Researcher: How does a binder grip a patch of exposed hydrophobic side chains ringed by charged ones? That is the problem posed by this site on a bacterial glutaredoxin.

The target sequence is: MSQPEITIYSTLVCPYCVAAKNFLKSKNLEWKEIRIDLDPAEREKMMARAKRTSVPQIFVGDVHVGGYDDMMALHREGKFEPLLAGSKE

The starting design, a helical minibinder of 92 residues, is: SELERAIRLIELLFEELREMRREFREAAKRGKGAELLLEGFEELRENVEDFFRRMRGDDPELIELKREFREMFNEVFEEGKRIVEALKRRRQ

Folding the sequences together gives this model.
């Protein structure tokens, strides 16, 4: 019954970060939040993993979802939920 | 409703602005980290305006909340700039 961990790279006062977290909360999903405005090393890790400099950057396990608009596009296409079911024991 | 959701999201952003102000003040006391917090602030402004544009509606309460948010955003940003400038002067 394990699920891949959802990771959000974020900063304070980031409206699309707030929107992304609010969406996940509305689906009763939990996430790990990594604040890059407090941690330069995590900012560099985000840029290396995502090949992007902007927040939010959302991962499900090792899968790079992208930002808020990318997540919402996957959701509308019915492709977000399968990512959550990707772990097997 | 959509209006209630929009108001809730702006209220959450207000909470984060208050936290940002607190974090600037803590960074000032430590003497580090204020520049990192300030570095992204102009990009955040652009993202906020884009977010507000995508919130459709002419409701007076929503319009006033956006105005109030912009005002506080600018106050926090100006405080952050003053903190960074003060810390730079102390290095002289």
């Amino acid at each position: 019954m394990s699920q891949p961990e959802i990771t959000i790279y974020s900063t304070l006062v980031c409206p699309y970060c707030v929107a992304a977290k609010n969406f996940l909360k509305s689906k009763n999903l939990e996430w790990k939040e990594i604040r890059i405005d407090l941690d330069p090393a995590e900012r560099e890790k985000m840029m290396a993993r995502a090949k992007r400099t902007s927040v939010p950057q959302i991962f499900v396990g090792d899968v790079h979802v992208g930002g808020y608009d990318d997540m919402m596009a996957l959701h509308r296409e019915g492709k977000f939920e399968p990512l959550l079911a990707g772990s097997k024991e | 409703s959509e209006l209630e959701r929009a108001i809730r999201l702006i209220e959450l952003l207000f909470e984060e602005l208050r936290e940002m102000r607190r974090e600037f003040r803590e960074a000032a006391k430590r003497g580090k980290g204020a520049e990192l917090l300030l570095e992204g602030f102009e990009e955040l402004r652009e993202n906020v305006e884009d977010f507000f544009r995508r919130m459709r509606g002419d409701d007076p309460e929503l319009i006033e909340l956006k105005r109030e948010f912009r005002e506080m955003f600018n106050e926090v940003f100006e405080e952050g700039k003053r903190i960074v400038e003060a810390l730079k002067r102390r290095r002289q």

Modeller: It has to cover the greasy surface while leaving the charges with partners or water. Here the binder's first two helices lie across the target's Leu12, Val13, Cys14, Pro15, Tyr16 and Val18, with the target's Lys21, Arg35, Asp37 and Asp69 around them. All the complexes we discuss are models, and the binding outcomes are predicted from them, not measured. Each mutant is made from, and compared with, the best so far, which is the working design.

Researcher: Binder Leu17, in helix 1, rests against target Val13. Does L17F do anything to binding?

Modeller: Yes, it greatly weakens predicted binding. Phe17 still meets Val13, but binder Phe73 loses its contact there, so the larger ring may crowd its neighbours.

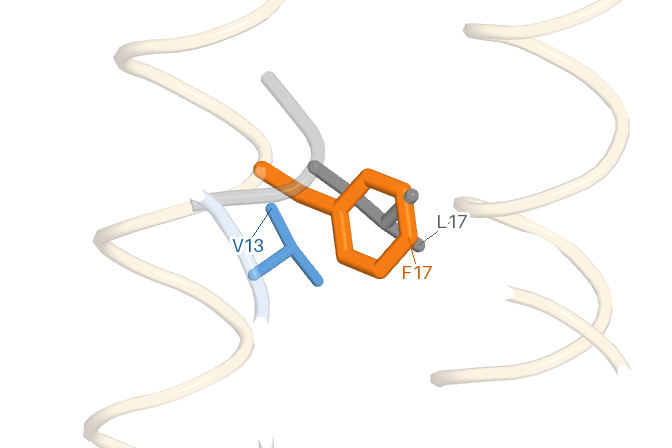
L17F beside target Val13, with the old side chain gray, the new one orange and the target blue. These views use one predicted model apiece and draw its polar contacts as dashes; some don't hold up in repeat predictions, and the text doesn't count them.

Researcher: Binder Glu19 touches target Leu12, and binder Met20 covers target Leu12 and Val13. After E19F/M20D, does the binder attach better?

Modeller: No, it is predicted to attach far less well. Phe19 only grazes target Arg35, Asp20 retains just Leu12, and binder Glu16 loses its hydrogen bond to the target backbone. New contacts elsewhere do not compensate. A carboxylate against hydrophobic surface is plausibly costly, though either mutation could contribute.

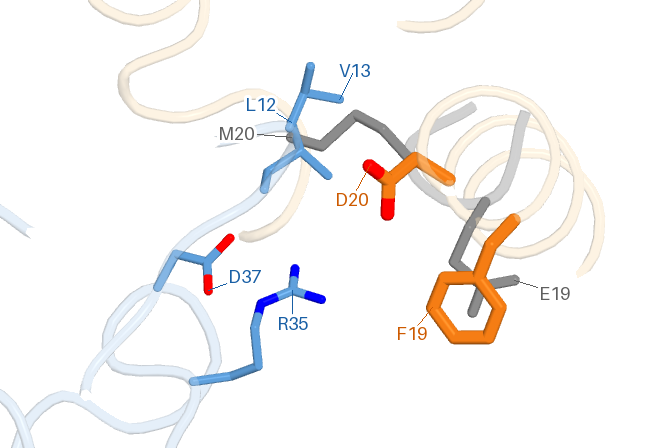
E19F/M20D with target Leu12, Val13, Arg35 and Asp37.

Researcher: Binder Leu37, in helix 2, just brushes target Asp37 and Leu38. With L37W, is binding tightened or loosened?

Modeller: Loosened, going by the prediction. Trp37 settles against Leu38, but binder Leu36 comes away from target Asp37, Leu38 and Pro40. The bulky indole seems to cost more packing than it adds.

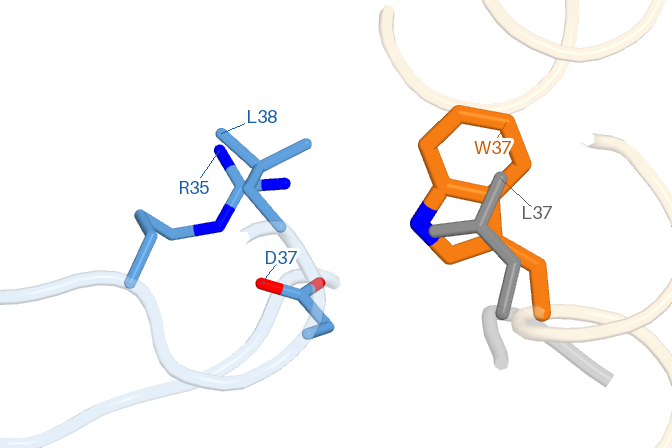
L37W with target Arg35, Asp37 and Leu38.

Researcher: Binder Leu12 lies against target Val18, while binder Phe69, in helix 3, hardly reaches target Val13. Does L12I/F69M affect binding?

Modeller: Yes, it sharply weakens predicted binding. The mutant cannot be placed reliably on the target, so there are no trustworthy contacts to explain the loss or separate the mutations.

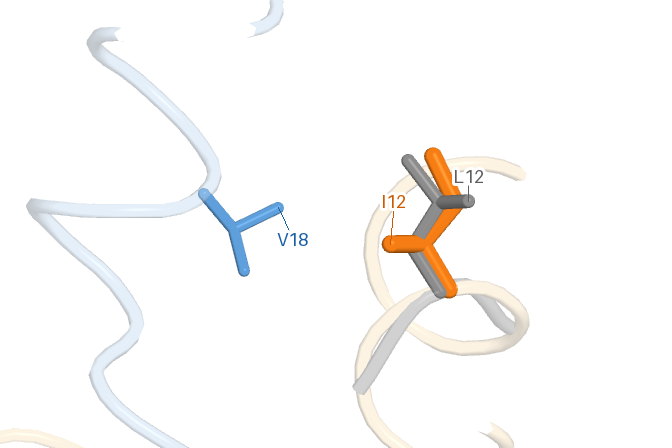
L12I near target Val18, with the mutant overlaid on the earlier design's pose.

Researcher: Binder Asn47, in helix 2, skims target Pro15 and Tyr16. Does the binder attach better after N47S?

Modeller: Yes, it is predicted to attach better, and N47S enters the working design. Ser47 skims the same residues, while binder Phe41 gains contact with target Val13. A smaller side chain may let the helix settle closer, though the local contacts do not explain the gain.

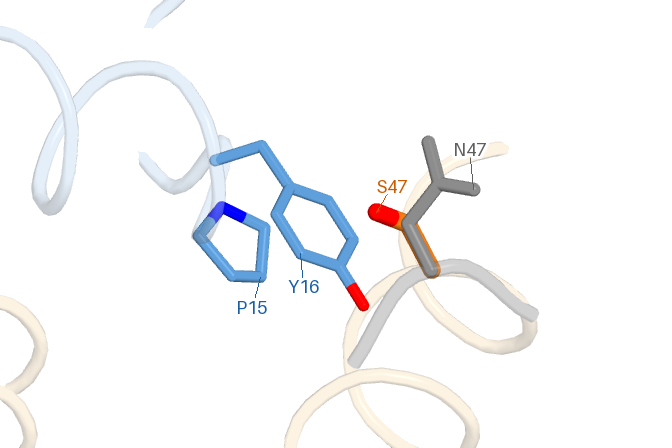
N47S with target Pro15 and Tyr16.

Researcher: Binder Leu13 spans target Val13, Pro15 and Val18, and binder Phe41 now meets Val13. With L13V/F41L, is binding tightened or loosened?

Modeller: Loosened a great deal, the prediction says, and no dependable bound arrangement emerges. Valine is shorter and suits a helix less well than leucine, which could matter at so central a position, but the two mutations are not separated here.

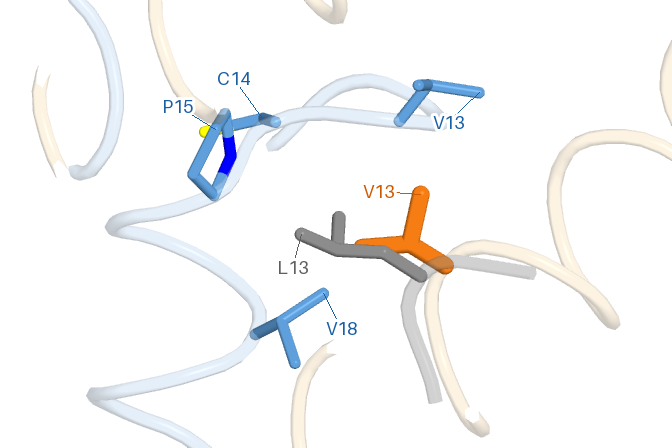
L13V overlaid on the earlier design's pose, with target Val13, Cys14, Pro15 and Val18.

Researcher: Binder Leu44 sits on target Val13 and Cys14, sharing Val13 with binder Phe41. Does F41L/L44G change binding at all?

Modeller: Not really, it is predicted to be neutral, so the working design stays. Leu41 keeps the Val13 contact and Gly44 nearly loses it. New contacts, including a salt bridge from binder Glu43 to target Arg43, may compensate. Since F41L is tolerated here, L13V looks the likelier cause of the previous loss.

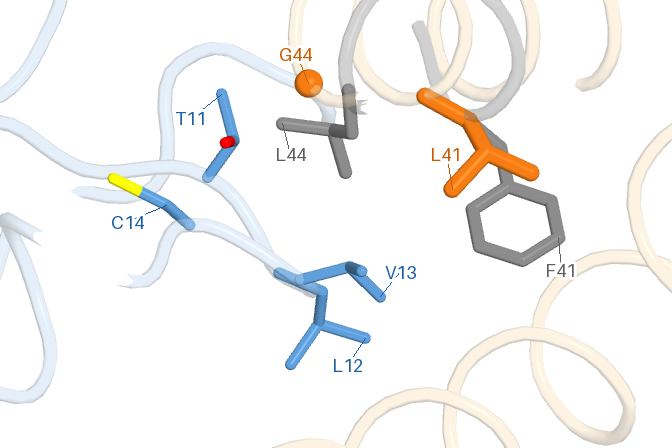
F41L/L44G with target Thr11, Leu12, Val13 and Cys14.

Researcher: Binder Glu16 lies across target Leu12 and Val13, hydrogen-bonds to the Val13 backbone and pairs with target Lys21. Binder Leu36 touches target Pro40. After E16Q/L36V, does the binder attach better?

Modeller: No, far less well in the model. Gln16 bonds instead to the backbone of target Leu12 and Cys14, and Val36 makes no lasting contact. Binder Leu13, Leu17 and Phe41 all lose target Val13. Altered hydrogen bonding may shift the binder off that residue, although shortening position 36 could contribute.

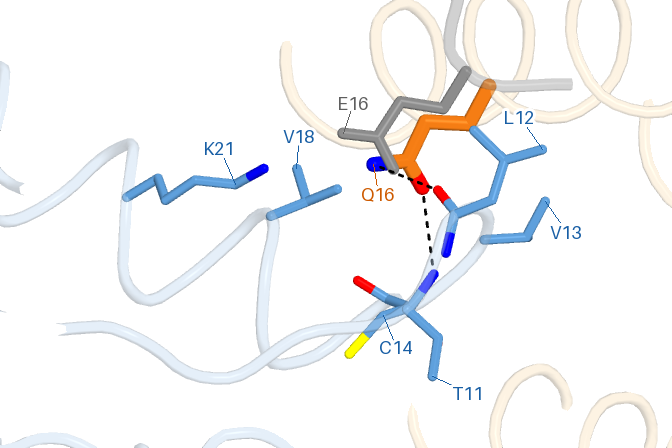
E16Q with target Leu12, Val13, Cys14 and Lys21.

Researcher: In the working design, binder Glu43 has no stable target partner, and binder Leu44 covers target Val13 and Cys14. With E43M/L44M, is binding tightened or loosened?

Modeller: Tightened, by the look of the prediction, and both mutations are carried forward. Met44 keeps those contacts and also reaches target Val55, while binder Leu37 closes onto target Asp37 and Leu38. Met43 has no consistent contact. The longer, flexible side chain at 44 is a plausible explanation, but its effect is not isolated.

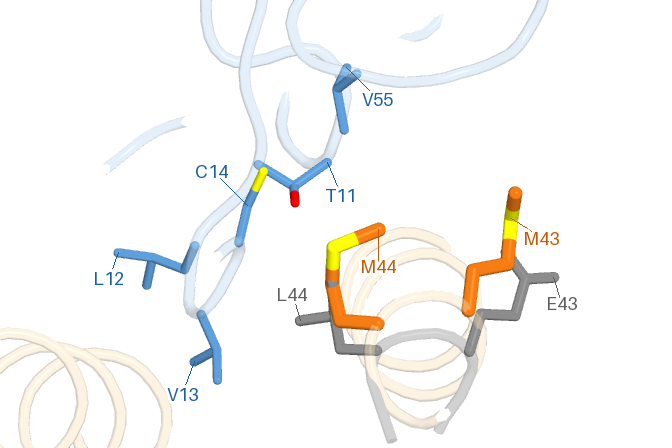
E43M/L44M with target Val13, Cys14 and Val55.

Researcher: Binder Leu12 contacts target Val18, and binder Val48 contacts target Pro15. Does L12F/V48Y do anything to binding?

Modeller: Not really, predicted binding is about the same, and neither mutation is kept. Phe12 holds on to Val18, but Tyr48 scarcely meets Pro15. Binder Leu9 gains Val18, while binder Met44 loses target Val55 and binder Glu16 loses its salt bridge. The rings appear to rearrange contacts without net benefit.

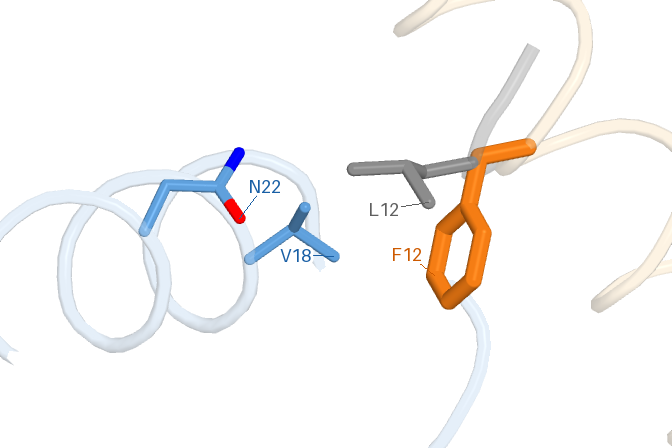
L12F with target Val18 and Asn22.

Researcher: Binder Leu12 again starts on target Val18, and binder Phe51 lies over target Pro15 and Tyr16. Does the binder attach better after L12Q/F51M?

Modeller: Yes, it is expected to attach better, and both join the working design. Gln12 keeps Val18 and adds a hydrogen bond to target Asn22, while Met51 covers the same residues as the ring did. Glutamine may suit this edge by offering a nonpolar stem and a polar tip, though Met51 could share the credit.

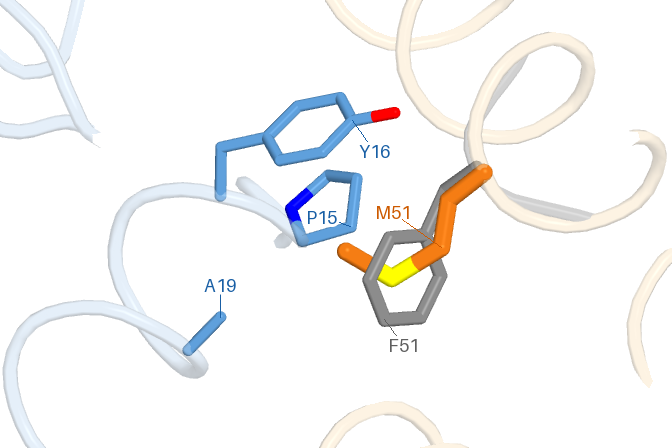
F51M with target Pro15, Tyr16 and Ala19.

Researcher: Binder Leu13 now touches target Val13 and Pro15, and binder Met20 touches target Leu12 and Val13. With L13F/M20V, is binding tightened or loosened?

Modeller: Greatly loosened, as modelled. Phe13 keeps Pro15 but trades Val13 for target Val18, and binder Leu37 loses target Leu38. Val20 retains both its partners. Both replacements are hydrophobic, so shape probably matters at one or both positions.

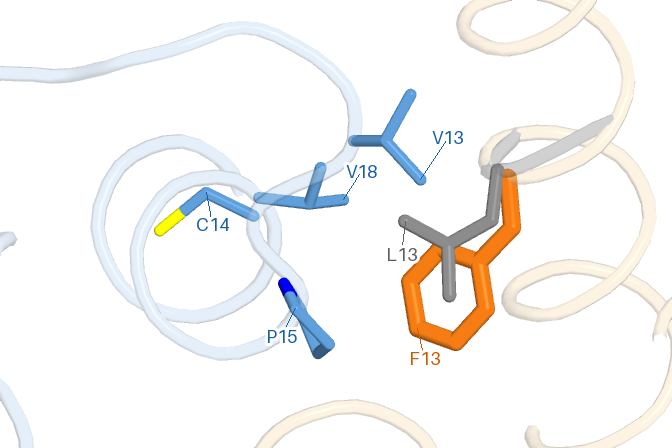
L13F with target Val13, Cys14, Pro15 and Val18.

Researcher: Binder Glu16 still lies on target Leu12 and Val13 and bonds to the Val13 backbone. Does E16M alone affect binding?

Modeller: Yes, it weakens predicted binding. Met16 touches Val13 but loses the hydrogen bond, and binder Leu13 and Phe73 come off that valine. Together with the glutamine mutant, this suggests the carboxylate helps align the surrounding hydrophobic side chains.

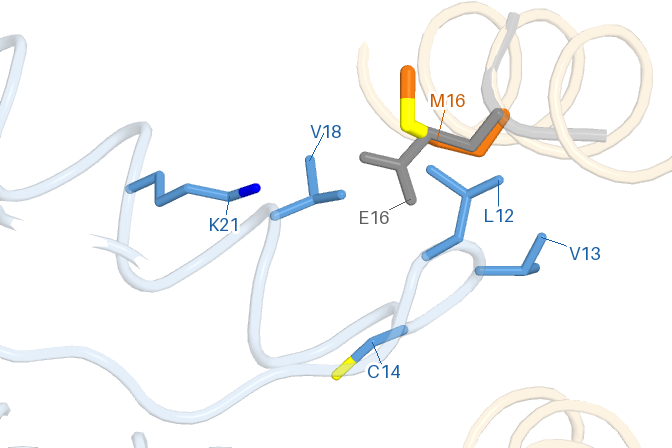
E16M with target Leu12, Val13, Cys14 and Lys21.

Researcher: Binder Glu23 touches target Leu12 and forms a salt bridge with target Arg35. Binder Leu37 rests on target Asp37 and Leu38. After E23F/L37H, does the binder attach better?

Modeller: No, it is predicted to attach less well. His37 keeps both contacts and adds a hydrogen bond to the Asp37 backbone, but Phe23 merely brushes Leu38. Losing the salt bridge may outweigh the new bond.

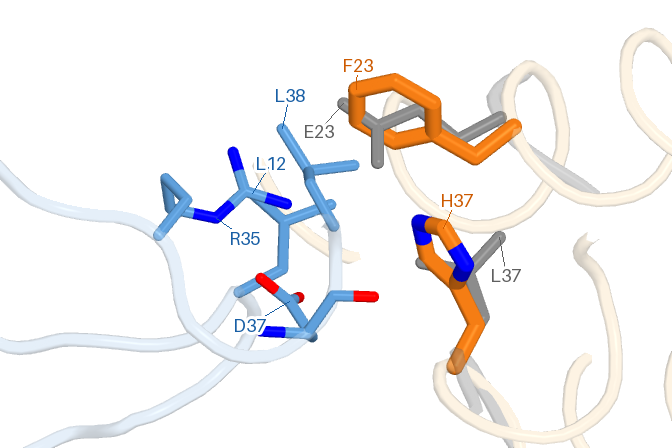
E23F/L37H with target Leu12, Arg35, Asp37 and Leu38.

Researcher: Starting from those same contacts of binder Glu23 and Leu37, does E23D/L37R tighten binding or loosen it?

Modeller: It loosens it, according to the model. Asp23 still pairs with target Arg35 but no longer reaches target Leu12, and Arg37 makes only glancing contact with target Leu38. Both positions give up packing, so preserving the charge pair is apparently not enough.

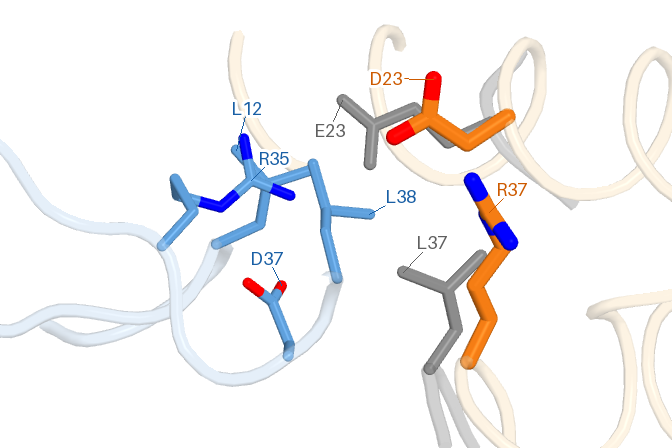
E23D/L37R with target Leu12, Arg35, Asp37 and Leu38.

Researcher: Binder Glu39 pairs with target Arg43, near where binder Leu37 meets target Asp37 and Leu38. Does L37K/E39D make any difference to binding?

Modeller: Yes, it weakens computed binding. Lys37 puts a positive charge near target Arg35, and the shorter Asp39 loses the salt bridge. Binder Glu23 also ends up close to target Asp37. Repulsion and lost reach probably both contribute.

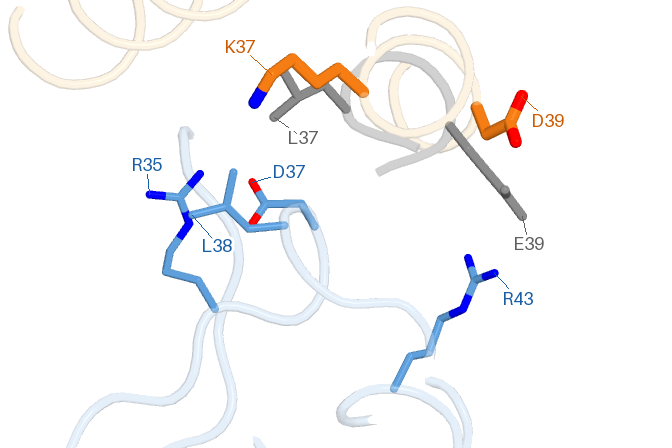
L37K/E39D with target Arg35, Asp37, Leu38 and Arg43.

Researcher: Binder Gln12 touches target Val18 and bonds to target Asn22, while binder Glu23 meets target Leu12 and Arg35. Does the binder attach better after Q12W/E23D?

Modeller: No, it is expected to attach less well. Trp12 spreads over target Val18, Lys21 and Asn22 without the hydrogen bond, and Asp23 again keeps Arg35 but loses Leu12. Either loss could explain the result, despite the indole's broader coverage.

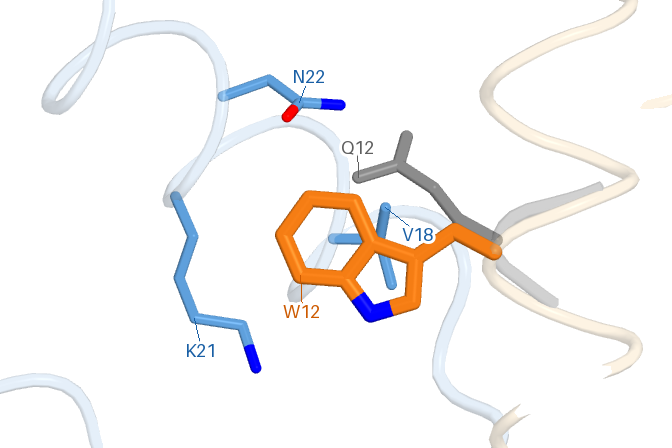
Q12W with target Val18, Lys21 and Asn22.

Researcher: Which design comes out best overall?

Modeller: The one carrying L12Q/E43M/L44M/N47S/F51M. It is predicted to bind far better than the starting design, and its interface is modelled with confidence.

Its sequence is: SELERAIRLIEQLFEELREMRREFREAAKRGKGAELLLEGFEMMRESVEDMFRRMRGDDPELIELKREFREMFNEVFEEGKRIVEALKRRRQ

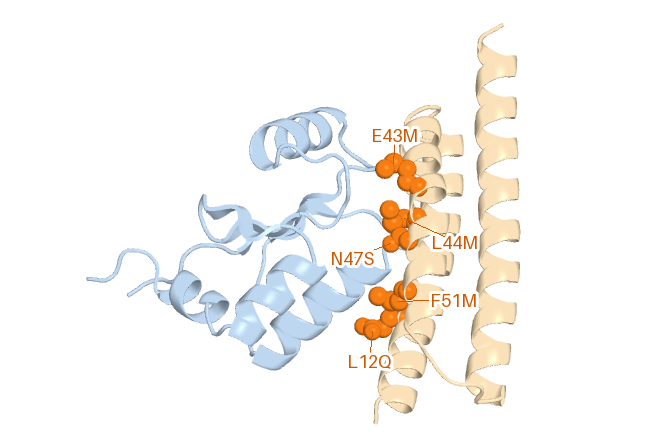
The whole final complex, with the target pale blue, the binder pale orange and the side chains that differ from the start as orange spheres.

Researcher: What does this target want from a binder, then?

Modeller: The predictions favor a closely fitted hydrophobic pocket around target Val13, formed by binder Leu13, Leu17, Met20, Phe41, Met44 and Phe73, with binder Glu16 hydrogen-bonding to the target backbone. Along helix 2 they favor a small serine at 47, and the methionines at 44 and 51 fit well, although each arrives with a second mutation. Leucines at binder positions 36 and 37 cover the target loop around Leu38.

At the rim, the favored design has polar side chains long enough to reach their partners: binder Gln12 to target Asn22, binder Glu23 to target Arg35 and binder Glu39 to target Arg43. Binder Asp50 and Arg54 bond to target Tyr16, and Arg54 also pairs with target Asp69, though no mutant tests them.

The clearest things to avoid are phenylalanine at binder position 17, tryptophan at 37 and replacing Glu16. With less certainty, because the mutations come in pairs, the predictions also argue against reshaping Leu13 or Met20, shortening the rim glutamates, and placing a positive charge at 37 near target Arg35.